An arginine on one strand of the target, primosomal replication protein N, stood out at this site, with methionine, tyrosine and isoleucine side chains from the antibody's VH gathered around it. The rest of the surface mixed exposed hydrophobic residues with glutamates and another arginine.

Target sequence: MTRPPPASSQQPESAALLNRVELSGVLIERKALRFTPAGVPVTECLIGHQSEQLEAGSNRRVECEVPAIALGETAHWLQAASPGTRLQLSGFLAARSRHSRQPRLHVTKIEFVEGNQDAKVLQEEG

Starting Fv: VH: QVQLQESGPGLVKPSQTLSLTCSFSGFSLSYSMYDIGWIRQPSGKGLEWLAYISSSGSTYYNPSLKSRLTISKDTSKNQVSLKITSVTAADTAVYFCARQIYIAIEYWGQGTLVTVSS VL: DIQMTQSTSSLSASVGDRVTITCRASQRINKRVAWYQQKPGKAVKLLIYYASFLQSGVPSRFSGSGSGTDYTLTISSLQQEDFATYFCQQRDDDPWTFGQGTKLEIK

Co-folded model of the target and the binder:
Amino acid sequence: MTRPPPASSQQPESAALLNRVELSGVLIERKALRFTPAGVPVTECLIGHQSEQLEAGSNRRVECEVPAIALGETAHWLQAASPGTRLQLSGFLAARSRHSRQPRLHVTKIEFVEGNQDAKVLQEEG
Amino acid sequence: QVQLQESGPGLVKPSQTLSLTCSFSGFSLSYSMYDIGWIRQPSGKGLEWLAYISSSGSTYYNPSLKSRLTISKDTSKNQVSLKITSVTAADTAVYFCARQIYIAIEYWGQGTLVTVSS
Amino acid sequence: DIQMTQSTSSLSASVGDRVTITCRASQRINKRVAWYQQKPGKAVKLLIYYASFLQSGVPSRFSGSGSGTDYTLTISSLQQEDFATYFCQQRDDDPWTFGQGTKLEIK
């Protein structure tokens, strides 16, 4: 069964090879720090997400658990965080492994958000 | 230090409206990604979830009680309120407010006893 | 509604004992289970979330396990301060429901 040819109109922004994910979540679990053969630090973790989203004209509550992985400096940030820490994450999706096509979030940027700290007090002090 | 404190009337007569307020310290609803909820426990009995209000202001109610419950928040006062209309003796319980997150209720208040009695 | 059943309402044990409390869901709940400790005159305390993760500040003698419909809370070496009532809760579907509680008493 062959696929139809692409539409003749030029839609460059829709054809862009985007793979960007931004996600707010809670660190549910992280595995012990490990290293690649090249010595790059790696942290694997599980991120819990809850939000309210507009979909097809209706608001709905969404909840999911997202497997994630961080390499390099970001791996160290995750090791310093406790389970229950609230995070904002940026990264991209890729397969978990050669043997599993299920996606995993490759985290390239992490920010702490209000949750395990008194962010209002910290902001006022400094 | 995250703390939640319930405030309520102690005693309410049958058929009246029960009003409860939850006040917070150690976090702000203005910065909040937190849901605030209410749970009750009748004497010697189990816990019953009542309602929560999301950070965006959406409200969710236990279906068995939905027609009698109203939850609201006042971000300027850092407070959440619960009203229960047409109370009966079955509404006698310790009432807890709580901060909840995706998978659990992180912090509970100490609870306030409300007795419905003539 | 998802029913959460704690088949044991009261359990007697001694300091130093290993104690296991069981909770069963009426359907699969994908590890969305929390465990709470309740003592008279004190705020309810979260112990375990997502079936097995220890809340910050909770002693490591507490642990949780389970999947599907069957979940357990374990206290590996019971201390005097652990005598309390323990509740499980599911958060897989609304309304959130609690087990009936298991009171842990001094033998």

All structures and binding outcomes here were computed rather than measured. Numbering runs sequentially along each chain, not by an antibody scheme. Antibody residues carry VH or VL, and all others belong to the target. Each mutant was made from and compared with the baseline, the best design up to that point.

VL R91N replaced a CDR-L3 arginine that formed a salt bridge with Glu63 and a hydrogen bond with Gln50, while lying near the like charge of Arg61. Its predicted binding underperformed the baseline. The complex could not be placed with confidence, but the result suggested that the arginine's polar contacts outweighed any repulsion.

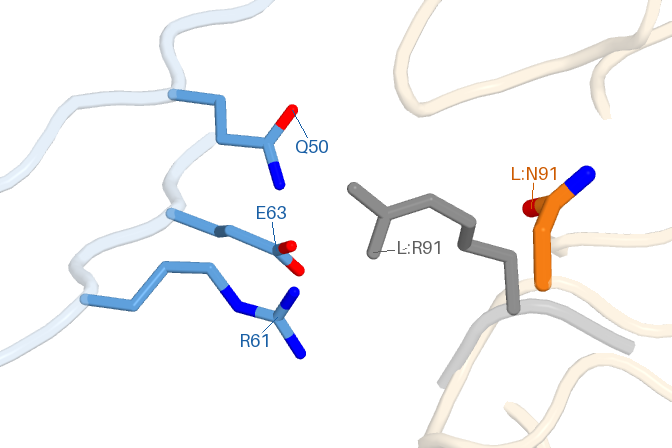
VL R91N, with the old side chain in gray, the new one in orange, and target Gln50, Arg61 and Glu63 in blue. Dashes in these pictures mark polar contacts in a single prediction; a bond that most other predictions lack is treated as absent in the text.

VH S56N changed one of the CDR-H2 serines that hydrogen-bonded to Glu52. This mutant was expected to bind less strongly. No reliable pose emerged; possibly the cluster of hydroxyls around that carboxylate left little room for a longer amide.

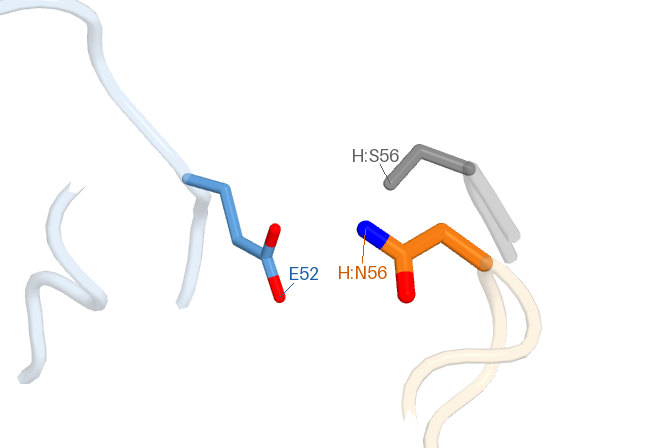
VH S56N beside target Glu52.

VH I101L moved the branch point of a CDR-H3 side chain resting on Val26 and Arg86. Predicted affinity was similar to that of the baseline, which was retained. Leucine kept both contacts and reached Gly84, although some contacts elsewhere dropped out, including the VL Arg91 salt bridge to Glu63. Either aliphatic shape seemed to suit this patch.

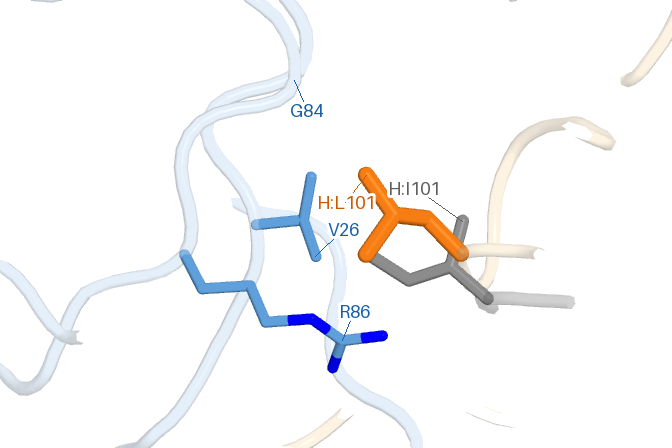
VH I101L with target Val26, Gly84 and Arg86.

VL R91S put a small hydroxyl side chain in place of the arginine that engaged Gln50 and Glu63. Its modelled binding fell far below the baseline. There was no dependable structure to inspect. Like asparagine, serine lacks the charge to pair with Glu63, and its still shorter reach may explain the larger loss.

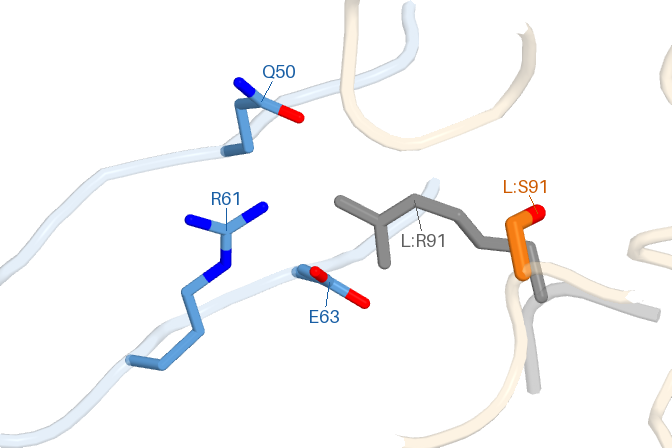
VL R91S with target Gln50, Arg61 and Glu63.

VH G26V added a side chain to a CDR-H1 glycine that only grazed Asp118. The mutant was predicted to bind about as strongly and was not kept. Valine found no consistent partner, as might be expected at the margin of the site.

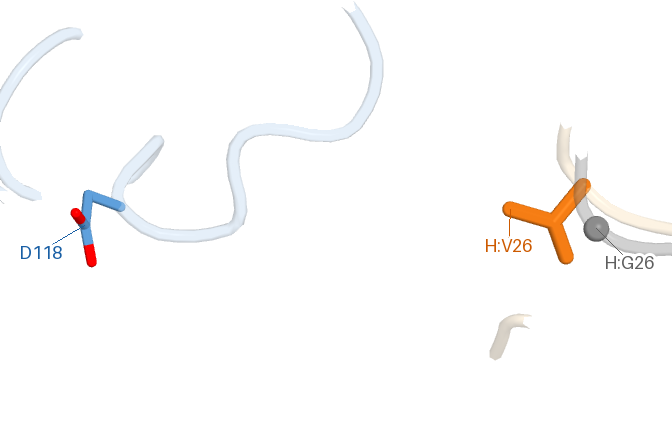
VH G26V near target Asp118.

VH Y31F removed the hydroxyl from a CDR-H1 tyrosine in marginal contact with Gln123. Computed affinity was about level, so the baseline stood. The phenylalanine lay against Glu114, but apparently neither this contact nor the hydroxyl counted for much.

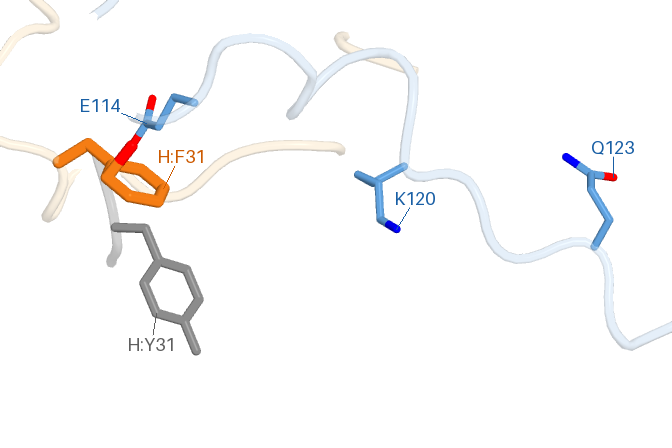
VH Y31F with target Glu114, Lys120 and Gln123.

VL F53S took away a CDR-L2 ring that leaned on Ile28 and Glu29. Its predicted binding outperformed the baseline, and the substitution was carried forward. Serine hydrogen-bonded to the backbone of Ile28, while VH Tyr52 lost its packing against Arg61. A small polar group able to engage the strand's main chain probably suited this spot better than a hydrophobic ring beside a carboxylate.

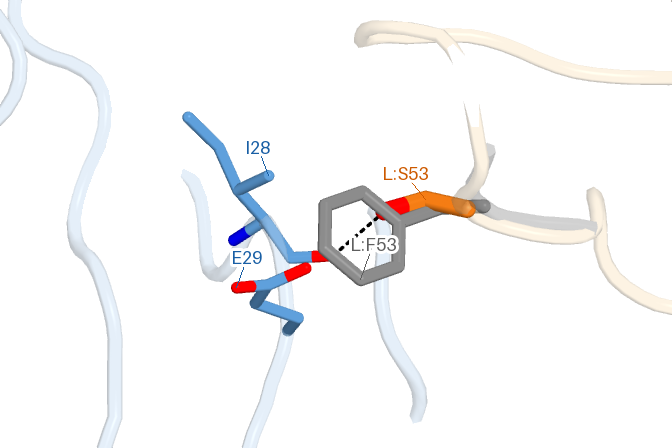
VL F53S beside target Ile28 and Glu29.

VH E106D shortened the CDR-H3 glutamate that formed a salt bridge with Arg86. The mutant was expected to bind less strongly than the new baseline. Aspartate made no lasting contact and the pose shifted. Among other rearrangements, Arg61 traded its salt bridge with VL Asp94 for one with VH Asp35, and VL Tyr49 lost a hydrogen bond to the Ile28 backbone. The charge seemed to need glutamate's extra methylene to reach Arg86.

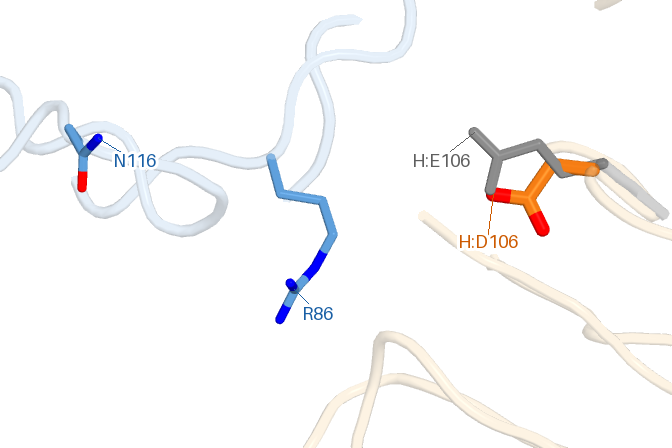
VH E106D with target Arg86 and Asn116.

VH Y102L replaced a CDR-H3 tyrosine that spread across Val26, Ile28, Gly48, His49, Gln50, Glu63 and Glu65, hydrogen-bonding to the last. Predicted affinity was lower. Leucine still covered Val26 and Gly48 through Gln50 but gave up Ile28 and both glutamates. The broad ring and its polar tip were presumably what let tyrosine span this mixed surface.

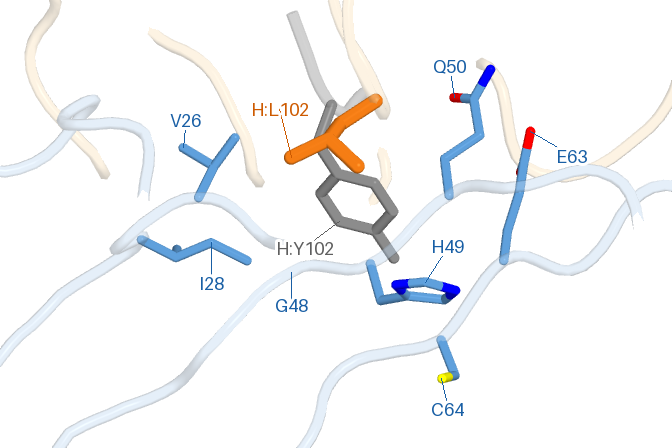
VH Y102L among target Val26, Ile28, Gly48, His49, Gln50, Glu63 and Cys64.

VH S55W introduced an indole at a CDR-H2 serine with no regular target partner. Its modelled binding underperformed the baseline. Tryptophan found no partner either, and hydrogen bonds from VH Tyr52 to Arg61 and from VH Tyr60 to Glu52 disappeared. The added bulk may have disturbed its neighbours while offering nothing in return.

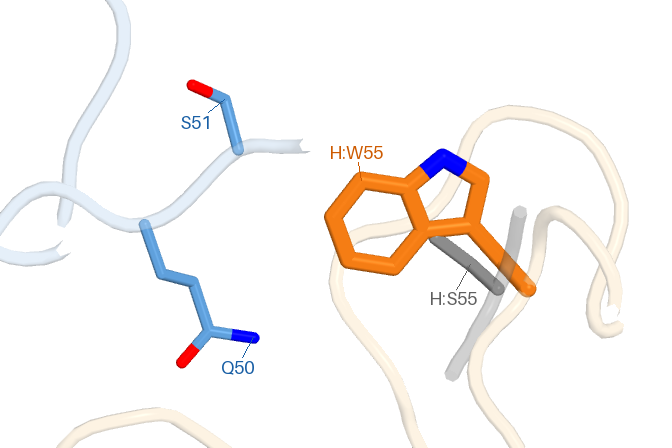
VH S55W near target Gln50 and Ser51, with the old binder laid onto the new pose.

VH I101D placed a carboxylate where isoleucine now lay against Val26, Gly84 and Arg86. This mutant was predicted to bind far less strongly. Its placement on the target was uncertain. Since leucine had been tolerated, the position probably required nonpolar packing, which a negative charge could not replace even with Arg86 nearby.

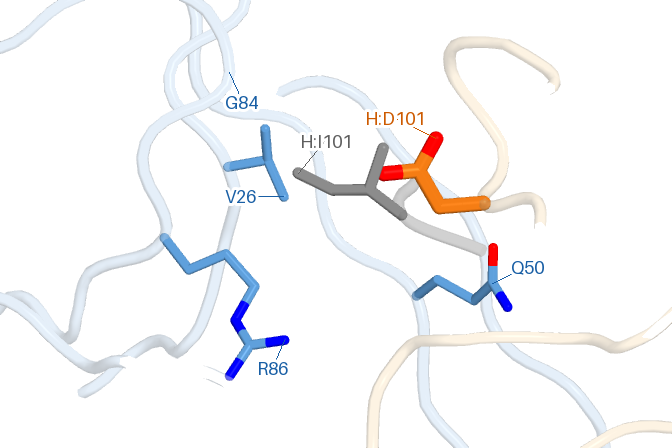
VH I101D with target Val26, Gln50, Gly84 and Arg86.

VL R32Y exchanged the CDR-L1 arginine paired with Glu65 for a neutral aromatic. Computed affinity was far lower. No trustworthy pose was obtained, but loss of the salt bridge was the simplest explanation.

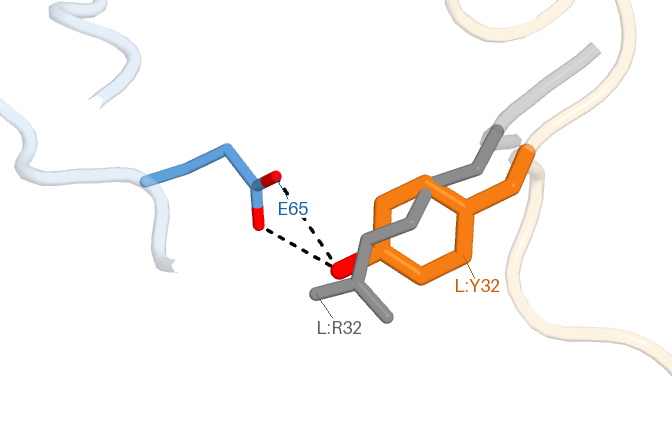
VL R32Y beside target Glu65.

VL Y50I changed a CDR-L2 tyrosine that covered Ile28, Leu46 and Glu65. Its predicted binding fell well short of the baseline, a large loss. The model did not settle on a binding mode. Hydrophobicity alone appeared insufficient, perhaps because a short, branched side chain could not match the ring's flat face and reach.

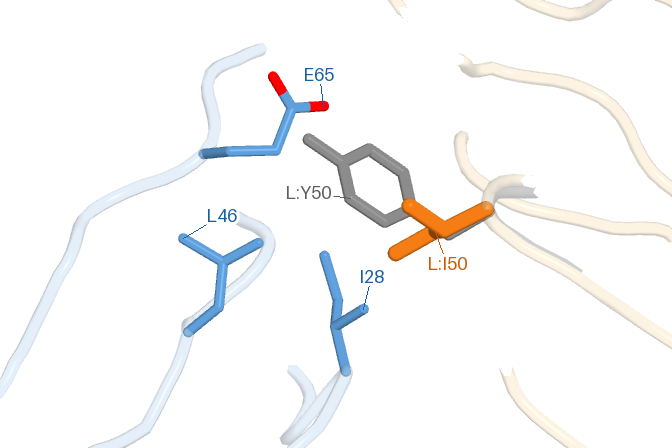
VL Y50I laid onto the earlier design's pose, with target Ile28, Leu46 and Glu65.

VH M33F put a ring in place of the CDR-H1 methionine lying along Arg86. The mutant was expected to bind about as strongly, and methionine stayed. Phenylalanine rested on Val113 instead, apparently exchanging one contact for another of similar worth.

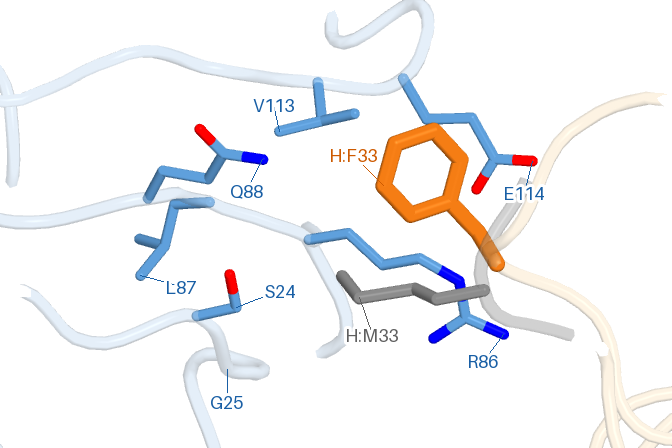
VH M33F with nearby target residues, including Arg86, Gln88, Val113 and Glu114.

VL R32D reversed the charge of the arginine that bridged to Glu65. Predicted affinity was far lower. The pose was unresolved, though an aspartate facing Glu65 would likely be repelled. As neutral tyrosine had also fared very badly, the missing arginine was probably the common cause.

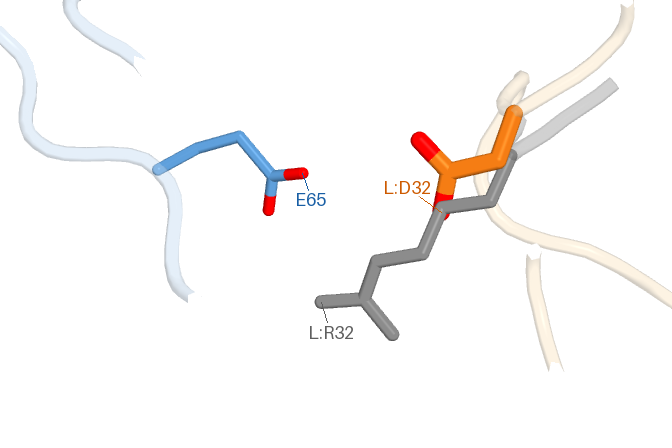
VL R32D beside target Glu65.

VH S32L enlarged a CDR-H1 serine that had no persistent contact with the target. Its modelled binding far outperformed the baseline, and it joined VL F53S. Leucine only brushed Gln88 and Val113, while the backbone of VH Gln100 gained a hydrogen bond to Arg86. Such light direct contacts did not explain the size of the gain; the leucine may have helped seat CDR-H1 and CDR-H3.

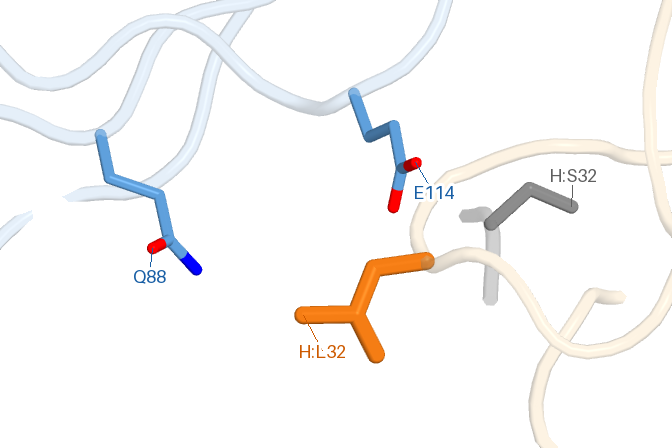
VH S32L with target Gln88 and Glu114.

VL Y49L replaced a framework tyrosine that touched Ile28, Pro83 and Gly84 and hydrogen-bonded to the Gly84 backbone. The mutant was predicted to bind more strongly and became the baseline. Leucine retained only Ile28. Elsewhere, Glu114 gained packing from VH Tyr34 and a salt bridge from VH Arg99, though it also came near the like charge of VH Glu106, and VH Tyr102 lost a hydrogen bond to the Cys64 backbone. The smaller side chain may have let the Fv settle more favorably toward Glu114.

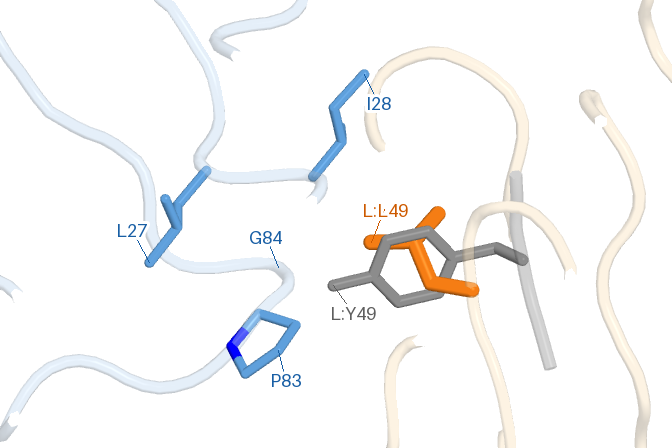
VL Y49L with target Leu27, Ile28, Pro83 and Gly84.

The best design overall thus combined VH S32L with VL Y49L/F53S. Its predicted binding was far better than that of the starting Fv, and its interface was modelled with confidence.

Its sequence: VH: QVQLQESGPGLVKPSQTLSLTCSFSGFSLSYLMYDIGWIRQPSGKGLEWLAYISSSGSTYYNPSLKSRLTISKDTSKNQVSLKITSVTAADTAVYFCARQIYIAIEYWGQGTLVTVSS VL: DIQMTQSTSSLSASVGDRVTITCRASQRINKRVAWYQQKPGKAVKLLILYASSLQSGVPSRFSGSGSGTDYTLTISSLQQEDFATYFCQQRDDDPWTFGQGTKLEIK

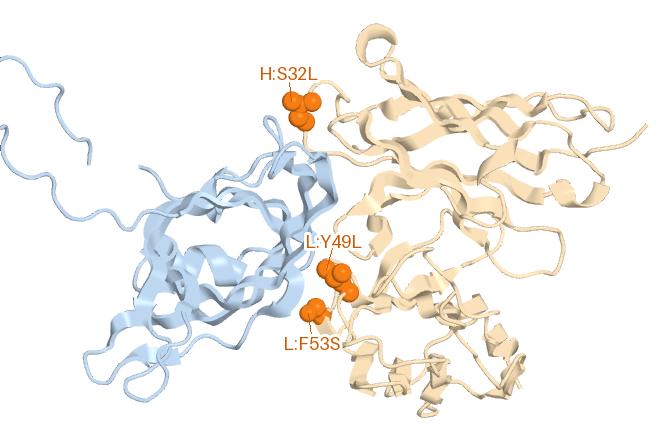
The whole final complex, with the target in pale blue, the binder in pale orange and the side chains that differ from the start as orange spheres.

Taken together, the predictions favored a binder that covered the target's exposed hydrophobic residues and met the surrounding charges with long, oppositely charged side chains. The packing called for an aliphatic residue at VH 101 over Val26, and for tyrosines at VH 102 and VL 50 spanning Ile28 and Glu65. The charge pairs were VL Arg32 with Glu65, VL Arg91 with Glu63, and VH Glu106 with Arg86, while CDR-H2 hydroxyls held Glu52. Near Ile28 and Pro83, serine at VL 53 and leucine at VL 49 were preferred to aromatic rings, and leucine was strongly favored over serine at VH 32 despite little direct contact.

The substitutions tried at VH 26, 31 and 33 made little predicted difference. What the models disfavored was removing or shortening the salt-bridge partners, putting an acid at VH 101, trading the tyrosines at VH 102 and VL 50 for aliphatic residues, and enlarging the serines at VH 55 and 56.